The target is a myelin-oligodendrocyte glycoprotein-like protein from the herring family, Clupeidae, possibly a single domain of it: MAAAVMDKDFKLVTPDHLVWASLGEDVTLPCHLSPETSAVAMEIRWFNGTDCIYLYKNGHVTEGRDYEGRVSVNTQELQRGDVSLRLRKRREEDGGVQTCQVISGEHKEEGRVGVPRKSPVPLL

The starting design is a helical minibinder of 87 residues: MAEELYEEFLEYLESLRDIYAKENPDKKKKSYAEFEALLRRLAEEVAPLIAELARPPKNAAEAREIRRRIFELINKAYREILKILDQ

Folding the sequences together gives this model.
């Protein structure tokens, strides 16, 4: 009982600021487990709104239909609990709230990453 | 110049509205009034900084500091929106 609680007691850490990049640029959506815990044996999901755009489960990766070749997670970093999503050539529809979801057994944690929909013109 | 800077700020406000609307489908709740008050306070705090930035700057470091303060306020508002959404 105590060991199971300790082994499954992690939180997801995501930025407390907007993550932005110009349209057409690559961007990293940060998300990591705290305390540092290997996610290799866990299920990792990323959502744009309600659309699942990335799934890692049982060592298998499935990319969302409109995201093939545009999303990835560095699987070597999963051992350190880094489940950050790399999103290539961001589009306007990639904006809004992206959700990082990690499942280990019955334990599920979620984190949010806020991405502006439009590419703001720099304040000059 | 001030007009262009203000329009850029409005785009950030629209992004914050979009984030709130996408996460909270029940906008008739008490939290909507709190959200609207938050955006009003953000606009009130940023307006004088936009005006200051729109004037010819004394030096580049001064302009950078004003921009930093504007973005700090925008990100603070984002954090407050997340708190509202978690209620």
């Amino acid at each position: 009982m105590a060991a199971a609680v300790m082994d499954k007691d992690f939180k997801l850490v995501t930025p407390d600021h907007l993550v932005w990049a110009s349209l057409g640029e690559d961007v990293t959506l940060p998300c990591h487990l705290s305390p540092e815990t290997s996610a290799v044996a866990m299920e990792i999901r990323w959502f744009n709104g309600t659309d699942c755009i990335y799934l890692y489960k049982n060592g298998h990766v499935t990319e969302g239909r409109d995201y093939e070749g545009r999303v990835s997670v560095n699987t070597q970093e999963l051992q350190r609990g880094d489940v950050s999503l790399r999103l290539r050539k961001r589009r306007e529809e990639d904006g809004g709230v992206q959700t990082c979801q990690v499942i280990s057994g019955e334990h599920k944690e979620e984190g949010r990453v806020g991405v502006p929909r439009k590419s703001p013109v720099p304040l000059l | 110049m001030a007009e262009e800077l203000y329009e850029e700020f409005l785009e950030y406000l629209e992004s914050l509205r979009d984030i709130y609307a996408k996460e909270n489908p029940d906008k008739k709740k008490k939290s909507y009034a709190e959200f609207e008050a938050l955006l009003r306070r953000l606009a009130e705090e940023v307006a004088p900084l936009i005006a200051e930035l729109a004037r010819p700057p004394k030096n580049a470091a001064e302009a950078r500091e004003i921009r930093r303060r504007i973005f700090e306020l925008i990100n603070k508002a984002y954090r407050e929106i997340l708190k509202i959404l978690d209620q």

The site combines the target's D16–L18 loop, strand residues V97, R112 and G114, and a proline-rich stretch from P116 toward the chain's end. Binder helices 1 and 3 face this surface. All structures and binding outcomes here come from computed models, not from measurement. Each step mutates the template, meaning the best design so far, and is judged against it.

Step 1. If we introduced A47->E, should we expect the binder to improve?

Result: No, expect no meaningful change. Binder position 47 lies in helix 2 and makes no lasting contact with the target as either alanine or glutamate, so the added charge has no evident partner. The starting design remains the template.

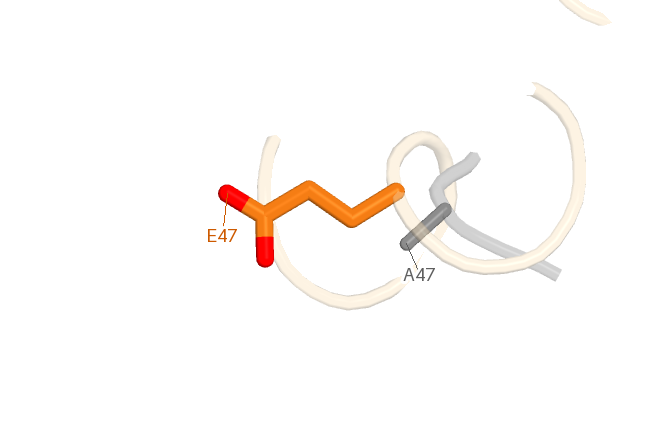
A47->E, with no target residue near enough to draw; close-ups show the old side chain in gray, the new in orange and target residues in blue. In every panel, a dashed line is a polar contact in that particular model; the text goes by what most predictions agree on, which may be fewer bonds.

Step 2. Is the D18->Q variant predicted to strengthen or weaken binding?

Result: Neither; predicted binding stays about the same. In helix 1, D18 forms a salt bridge with target R117, whereas neutral glutamine has no stable contact. That bridge appears dispensable in this design. The template keeps D18.

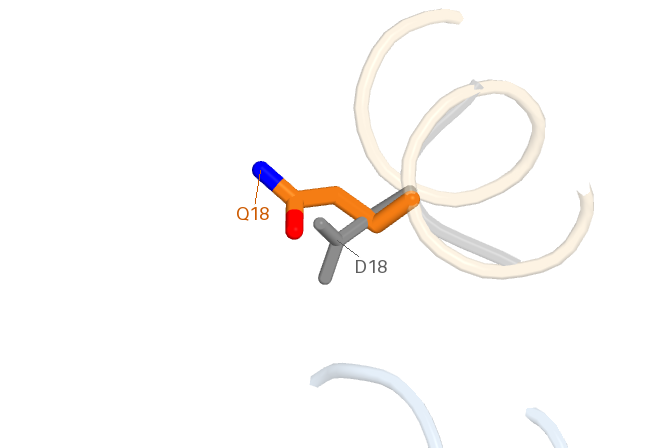
D18->Q, with the old binder laid onto the new pose and no target residue close enough to show.

Step 3. Assume Y12->S + E23->L were introduced. Is binding predicted to drop?

Result: No, it's predicted to rise. In helix 1, Y12 rests on target P120, while the small serine only grazes W20 and L123. Leucine at 23 gives up glutamate's salt bridge to target R112 but lies against both that residue and V97.

Nearby, binder I19 gains target G114 and binder K22 gains G96 and V97, although the bridge from D18 to R117 disappears. A closer nonpolar fit around V97 may explain the gain, but neither mutation is tested alone. Both enter the template.

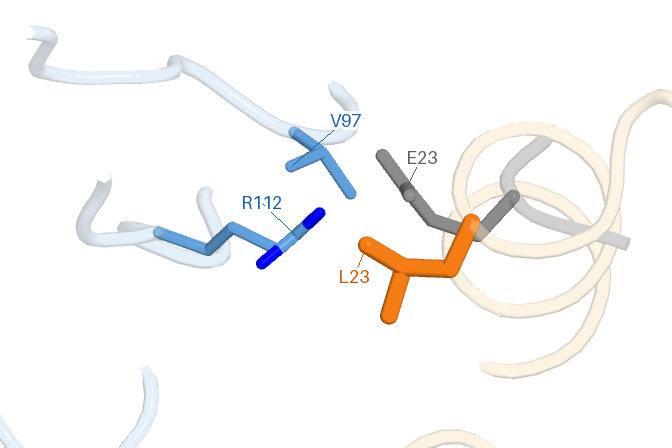
E23->L beside target V97 and R112.

Step 4. Can the E14->D + Y78->R variant out-bind the template in the models?

Result: No, it falls far short, and no reliable binding arrangement emerges. E14, in helix 1, only brushes target R117. Y78, in helix 3, nestles against target D16, H17, L18 and G114 and hydrogen-bonds to the G114 backbone. Replacing that broad ring with a flexible, charged chain is the likelier cause, though the pairing leaves this uncertain. Both mutations are dropped.

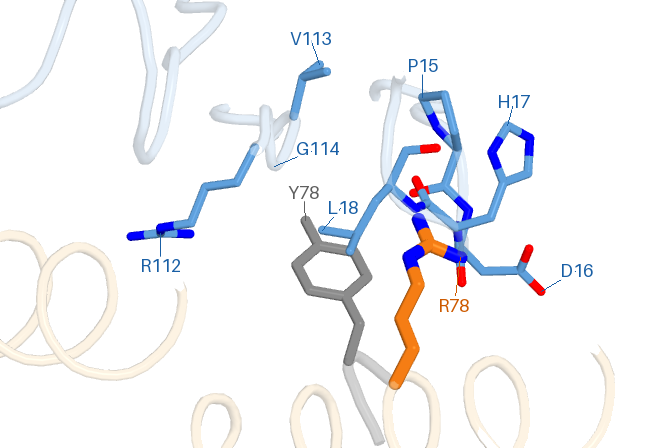
Y78->R laid onto the earlier design's pose, among target P15–L18 and R112–G114.

Step 5. If we introduced E11->I, should we expect tighter binding?

Result: No, expect a decline. Both side chains touch target K118 from helix 1, so the contacts alone do not explain it. Glutamate may suit the lysine's positive charge better than a greasy, branched residue does, even without a salt bridge. E11 stays.

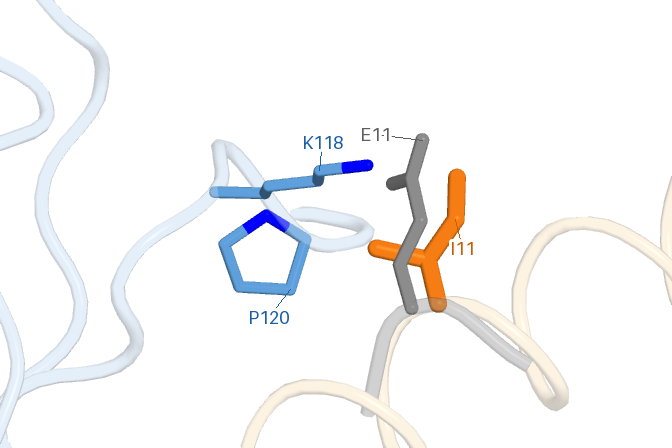
E11->I near target K118 and P120.

Step 6. Is the I19->L variant predicted to bind more strongly or more weakly?

Result: More weakly, by prediction. From helix 1, I19 covers target G96, V97 and G114. Leucine keeps only V97, and binder K22 also loses touch with G96 and V97. Glycines leave the target's backbone exposed, and isoleucine, which branches closer to its own backbone, seems to fit this surface better. I19 is retained.

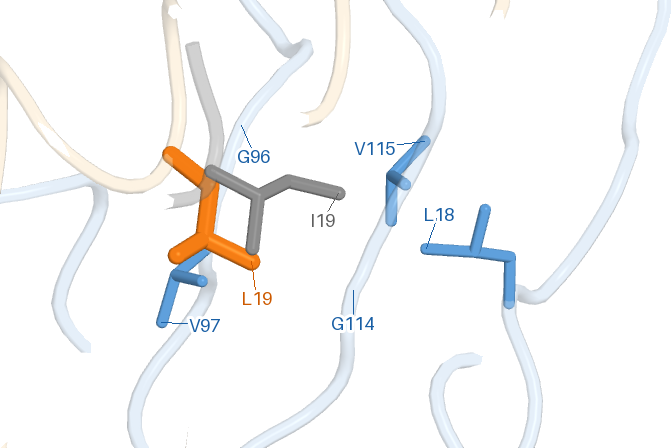
I19->L with target L18, G96, V97, G114 and V115.

Step 7. Assume E8->N + Y78->T were introduced. Is binding predicted to drop?

Result: Yes, it's predicted to drop sharply, with the binder no longer placed convincingly. In the template, E8 in helix 1 leans on target L123. Threonine at 78 has a hydroxyl but lacks tyrosine's reach and ring, so it probably cannot span the D16–L18 loop and G114. Both replacements of Y78 accompany a collapse, which points to the tyrosine, although each comes with a second mutation. The template is unchanged.

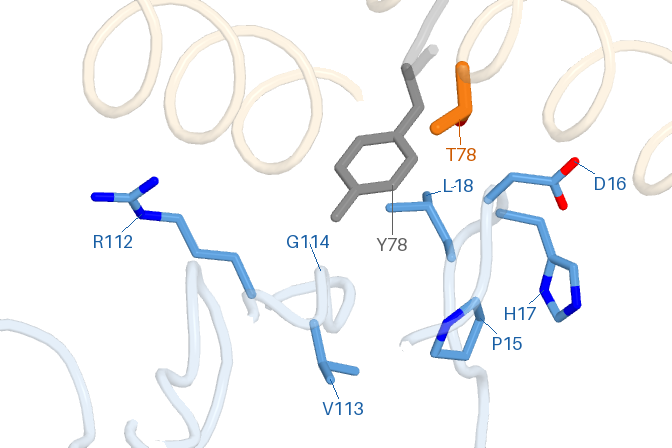
Y78->T with target P15–L18 and R112–G114.

Step 8. Can the F71->M variant achieve better predicted binding than the template?

Result: Yes, it can. In helix 3, F71 contacts target L123 and L124, whereas methionine meets P120 and V121. Binder S12 now touches P120 and S15 hydrogen-bonds to the backbone of target K118, while E8 leaves L123.

A flexible nonpolar chain may let this stretch of the target settle better than a rigid ring does. The gain comes despite binder K22 now sitting near the like charge of target R117. M71 is carried forward.

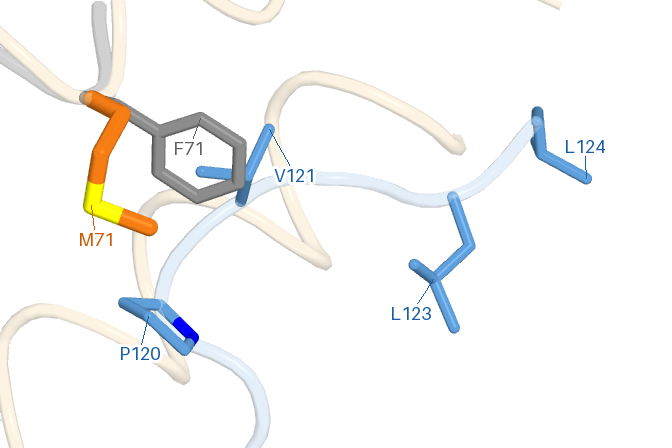
F71->M alongside target P120, V121, L123 and L124.

Step 9. If we introduced S12->N + N75->D, should we expect an improvement?

Result: Yes, improvement is expected. Position 12 trades its contact and backbone hydrogen bond with target P120 for contact with W20. In helix 3, aspartate at 75 preserves asparagine's contact with target H17 and hydrogen bond to the L18 backbone. It also touches and hydrogen-bonds to W20, whose ring NH is a natural donor for a carboxylate.

Binder E8 gains P120 and a hydrogen bond to the V121 backbone, while S15 and K22 lose backbone bonds. Engaging W20 from two helices plausibly drives the gain, with the credit undivided. Both mutations join the template.

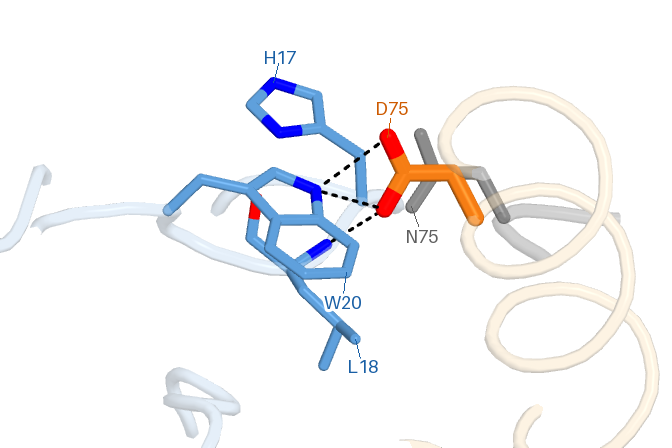
N75->D with target H17, L18 and W20.

Step 10. Is the K22->E + Y32->E variant predicted to strengthen or weaken binding?

Result: It is predicted to strengthen it. K22, in helix 1, touches target V97 but puts a positive charge near R117. Glutamate keeps the V97 contact, adds a hydrogen bond to its backbone and forms a salt bridge with R117. Position 32, in helix 2, has no sustained target contact before or after. Turning repulsion into attraction is the likely explanation, though it is not isolated. Both glutamates are kept.

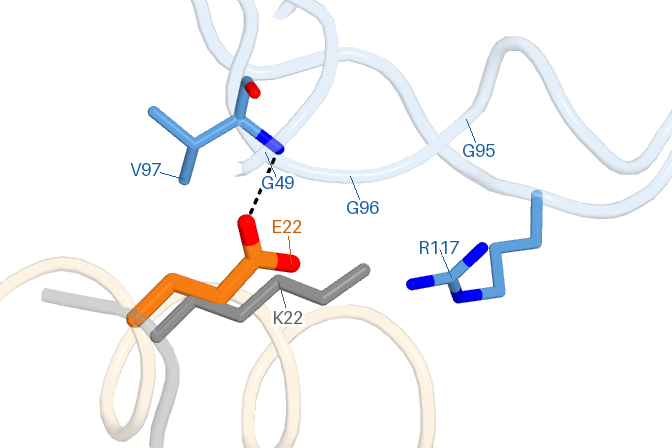
K22->E with target G49, G95–V97 and R117.

Step 11. Assume S15->K + E22->K were introduced. Is binding predicted to fall?

Result: Yes, it's predicted to fall steeply, and the models find no trustworthy placement. In the template, S15 in helix 1 hydrogen-bonds to the backbone of target R117, while E22 pairs with its charge. Two lysines here would probably repel the arginine. Earlier templates tolerate K22, so the bulk or charge of K15 may well contribute. Neither mutation is adopted.

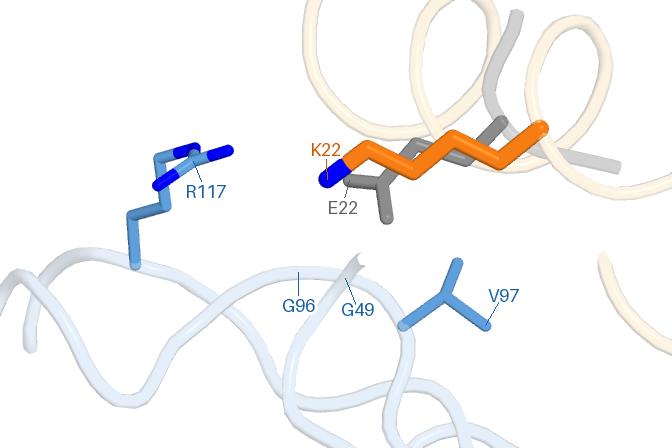
E22->K with target G49, G96, V97 and R117.

Step 12. Can the I74->V + D75->E variant be expected to out-bind the template?

Result: No, it is predicted to fall well behind. In helix 3, I74 lies against target W20, but the smaller valine meets P120 instead. Glutamate at 75 keeps the bond to the L18 backbone and loses H17 and both interactions with W20.

The binder shifts, and its L5 and E8 lose their hold on target L123, P120 and V121. Since the charge is unchanged, side-chain length seems to matter around W20, at one or both positions. I74 and D75 stay.

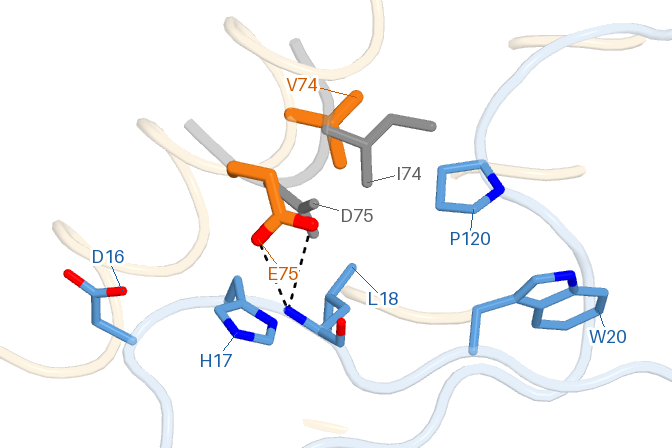
I74->V + D75->E with target D16–L18, W20 and P120.

Step 13. If we introduced F35->V, should we expect the binder to do better?

Result: No, expect a large decline. Neither residue at this helix 2 position has a persistent target contact, yet the interface rearranges. Binder E8 exchanges target P120 and V121 for P122, N12 bonds to the S119 backbone, and E11 loses K118. F35 may support the binder's core, where valine would leave a cavity and disturb the binding helices. The template keeps F35.

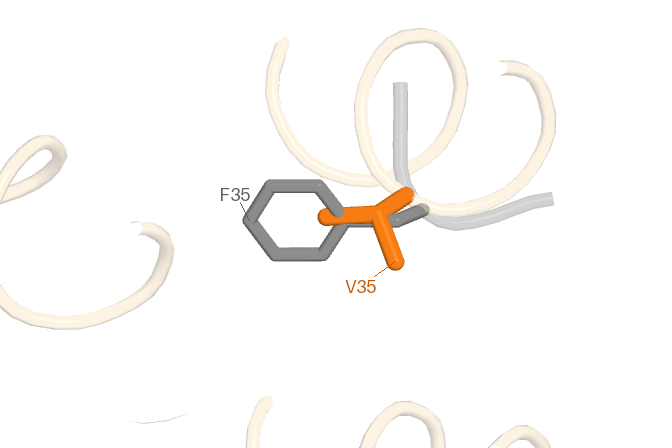
F35->V, with no target residue within drawing range.

Step 14. Is the R67->K + R79->V variant predicted to tighten or loosen binding?

Result: It is predicted to loosen it greatly. Both positions are in helix 3. Lysine at 67 retains arginine's contact with target P120 and hydrogen bond to the V121 backbone, but loses L123. Valine at 79 still touches target D16, without a positive charge to complement it. Binder L5 also loses L123, and E11 loses K118. Arginine's broad, charged tip may matter at either position, though these modest changes do not fully explain so large a drop. Both arginines remain.

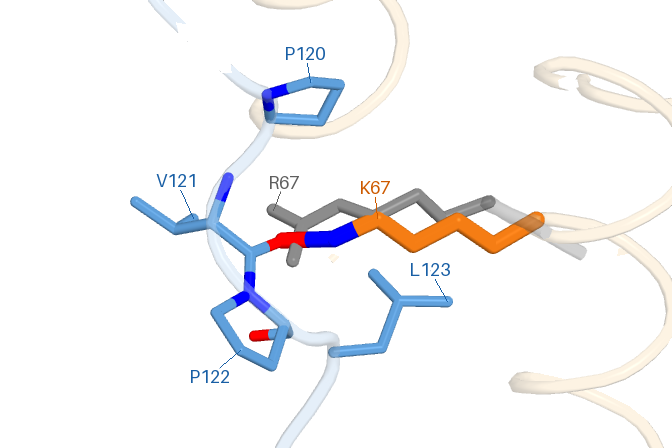
R67->K beside target P120–L123.

Step 15. Assume I19->M + L23->V were introduced. Is predicted binding lower?

Result: Yes, much lower. Methionine at 19 keeps target G96 and G114, loses V97 and reaches L18, V115 and P116. Valine at 23 touches V97 and R112, as leucine does. The binder sits differently, so the extra contacts need not mean a better fit. As in step 6, isoleucine's shape may be missed, though valine's shorter reach and weaker helix preference could also matter. The template stands.

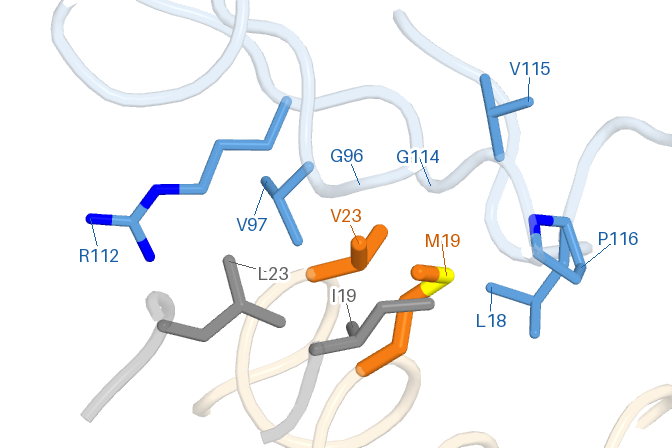
I19->M + L23->V with target L18, G96, V97, R112 and G114–P116.

Step 16. Can the K76->E variant beat the template's predicted binding?

Result: No, it ties. Position 76, in helix 3, makes no consistent target contact with either charge. Nearby, binder R79 gains a salt bridge to target D16, without an evident benefit. The mutation is not kept.

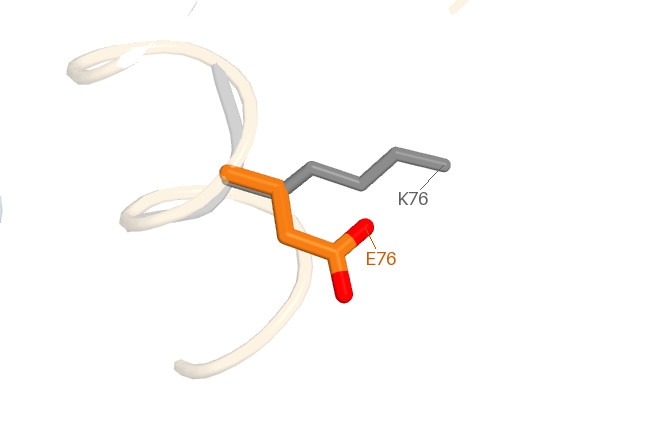
K76->E, with no target residue near enough to appear.

The best design comes from step 10 and carries Y12->N + K22->E + E23->L + Y32->E + F71->M + N75->D. Its interface is modelled with confidence, and it is predicted to bind far better than the starting design.

Its sequence is: MAEELYEEFLENLESLRDIYAELNPDKKKKSEAEFEALLRRLAEEVAPLIAELARPPKNAAEAREIRRRIMELIDKAYREILKILDQ

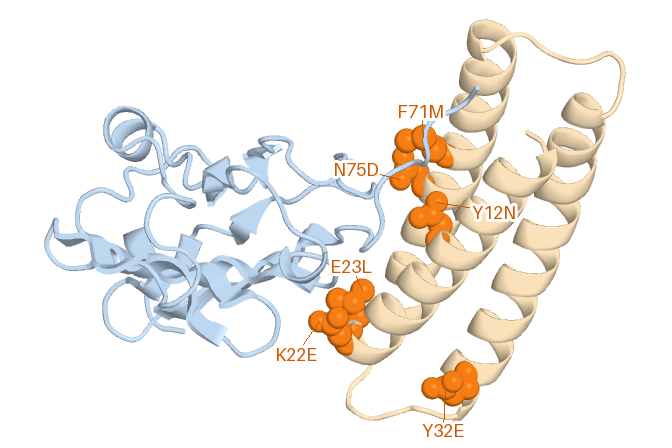
The final complex, with the target in pale blue, the binder in pale orange and side chains that differ from the start as orange spheres.

Against this target, the predictions favor a close nonpolar fit around V97, with isoleucine at binder position 19 and leucine at 23. They favor glutamate at 22 facing target R117, a small serine at 15, and glutamate at 11 beside target K118. Target W20 is best served by binder N12, flexible M71, I74 and the short carboxylate of D75. Binder Y78 spans the target's D16–L18 loop and G114, with R79 beside D16, while L5, E8 and R67 hold the P120–L123 stretch. Several of these preferences rest on paired mutations and are correspondingly less certain.

The predictions argue against adding lysines near target R117, replacing binder Y78, reshaping I19 or the 74–75 pair, swapping out R67 and R79 together, and shrinking F35. Adding negative charge away from the target, at binder 47 or 76, brings no predicted gain.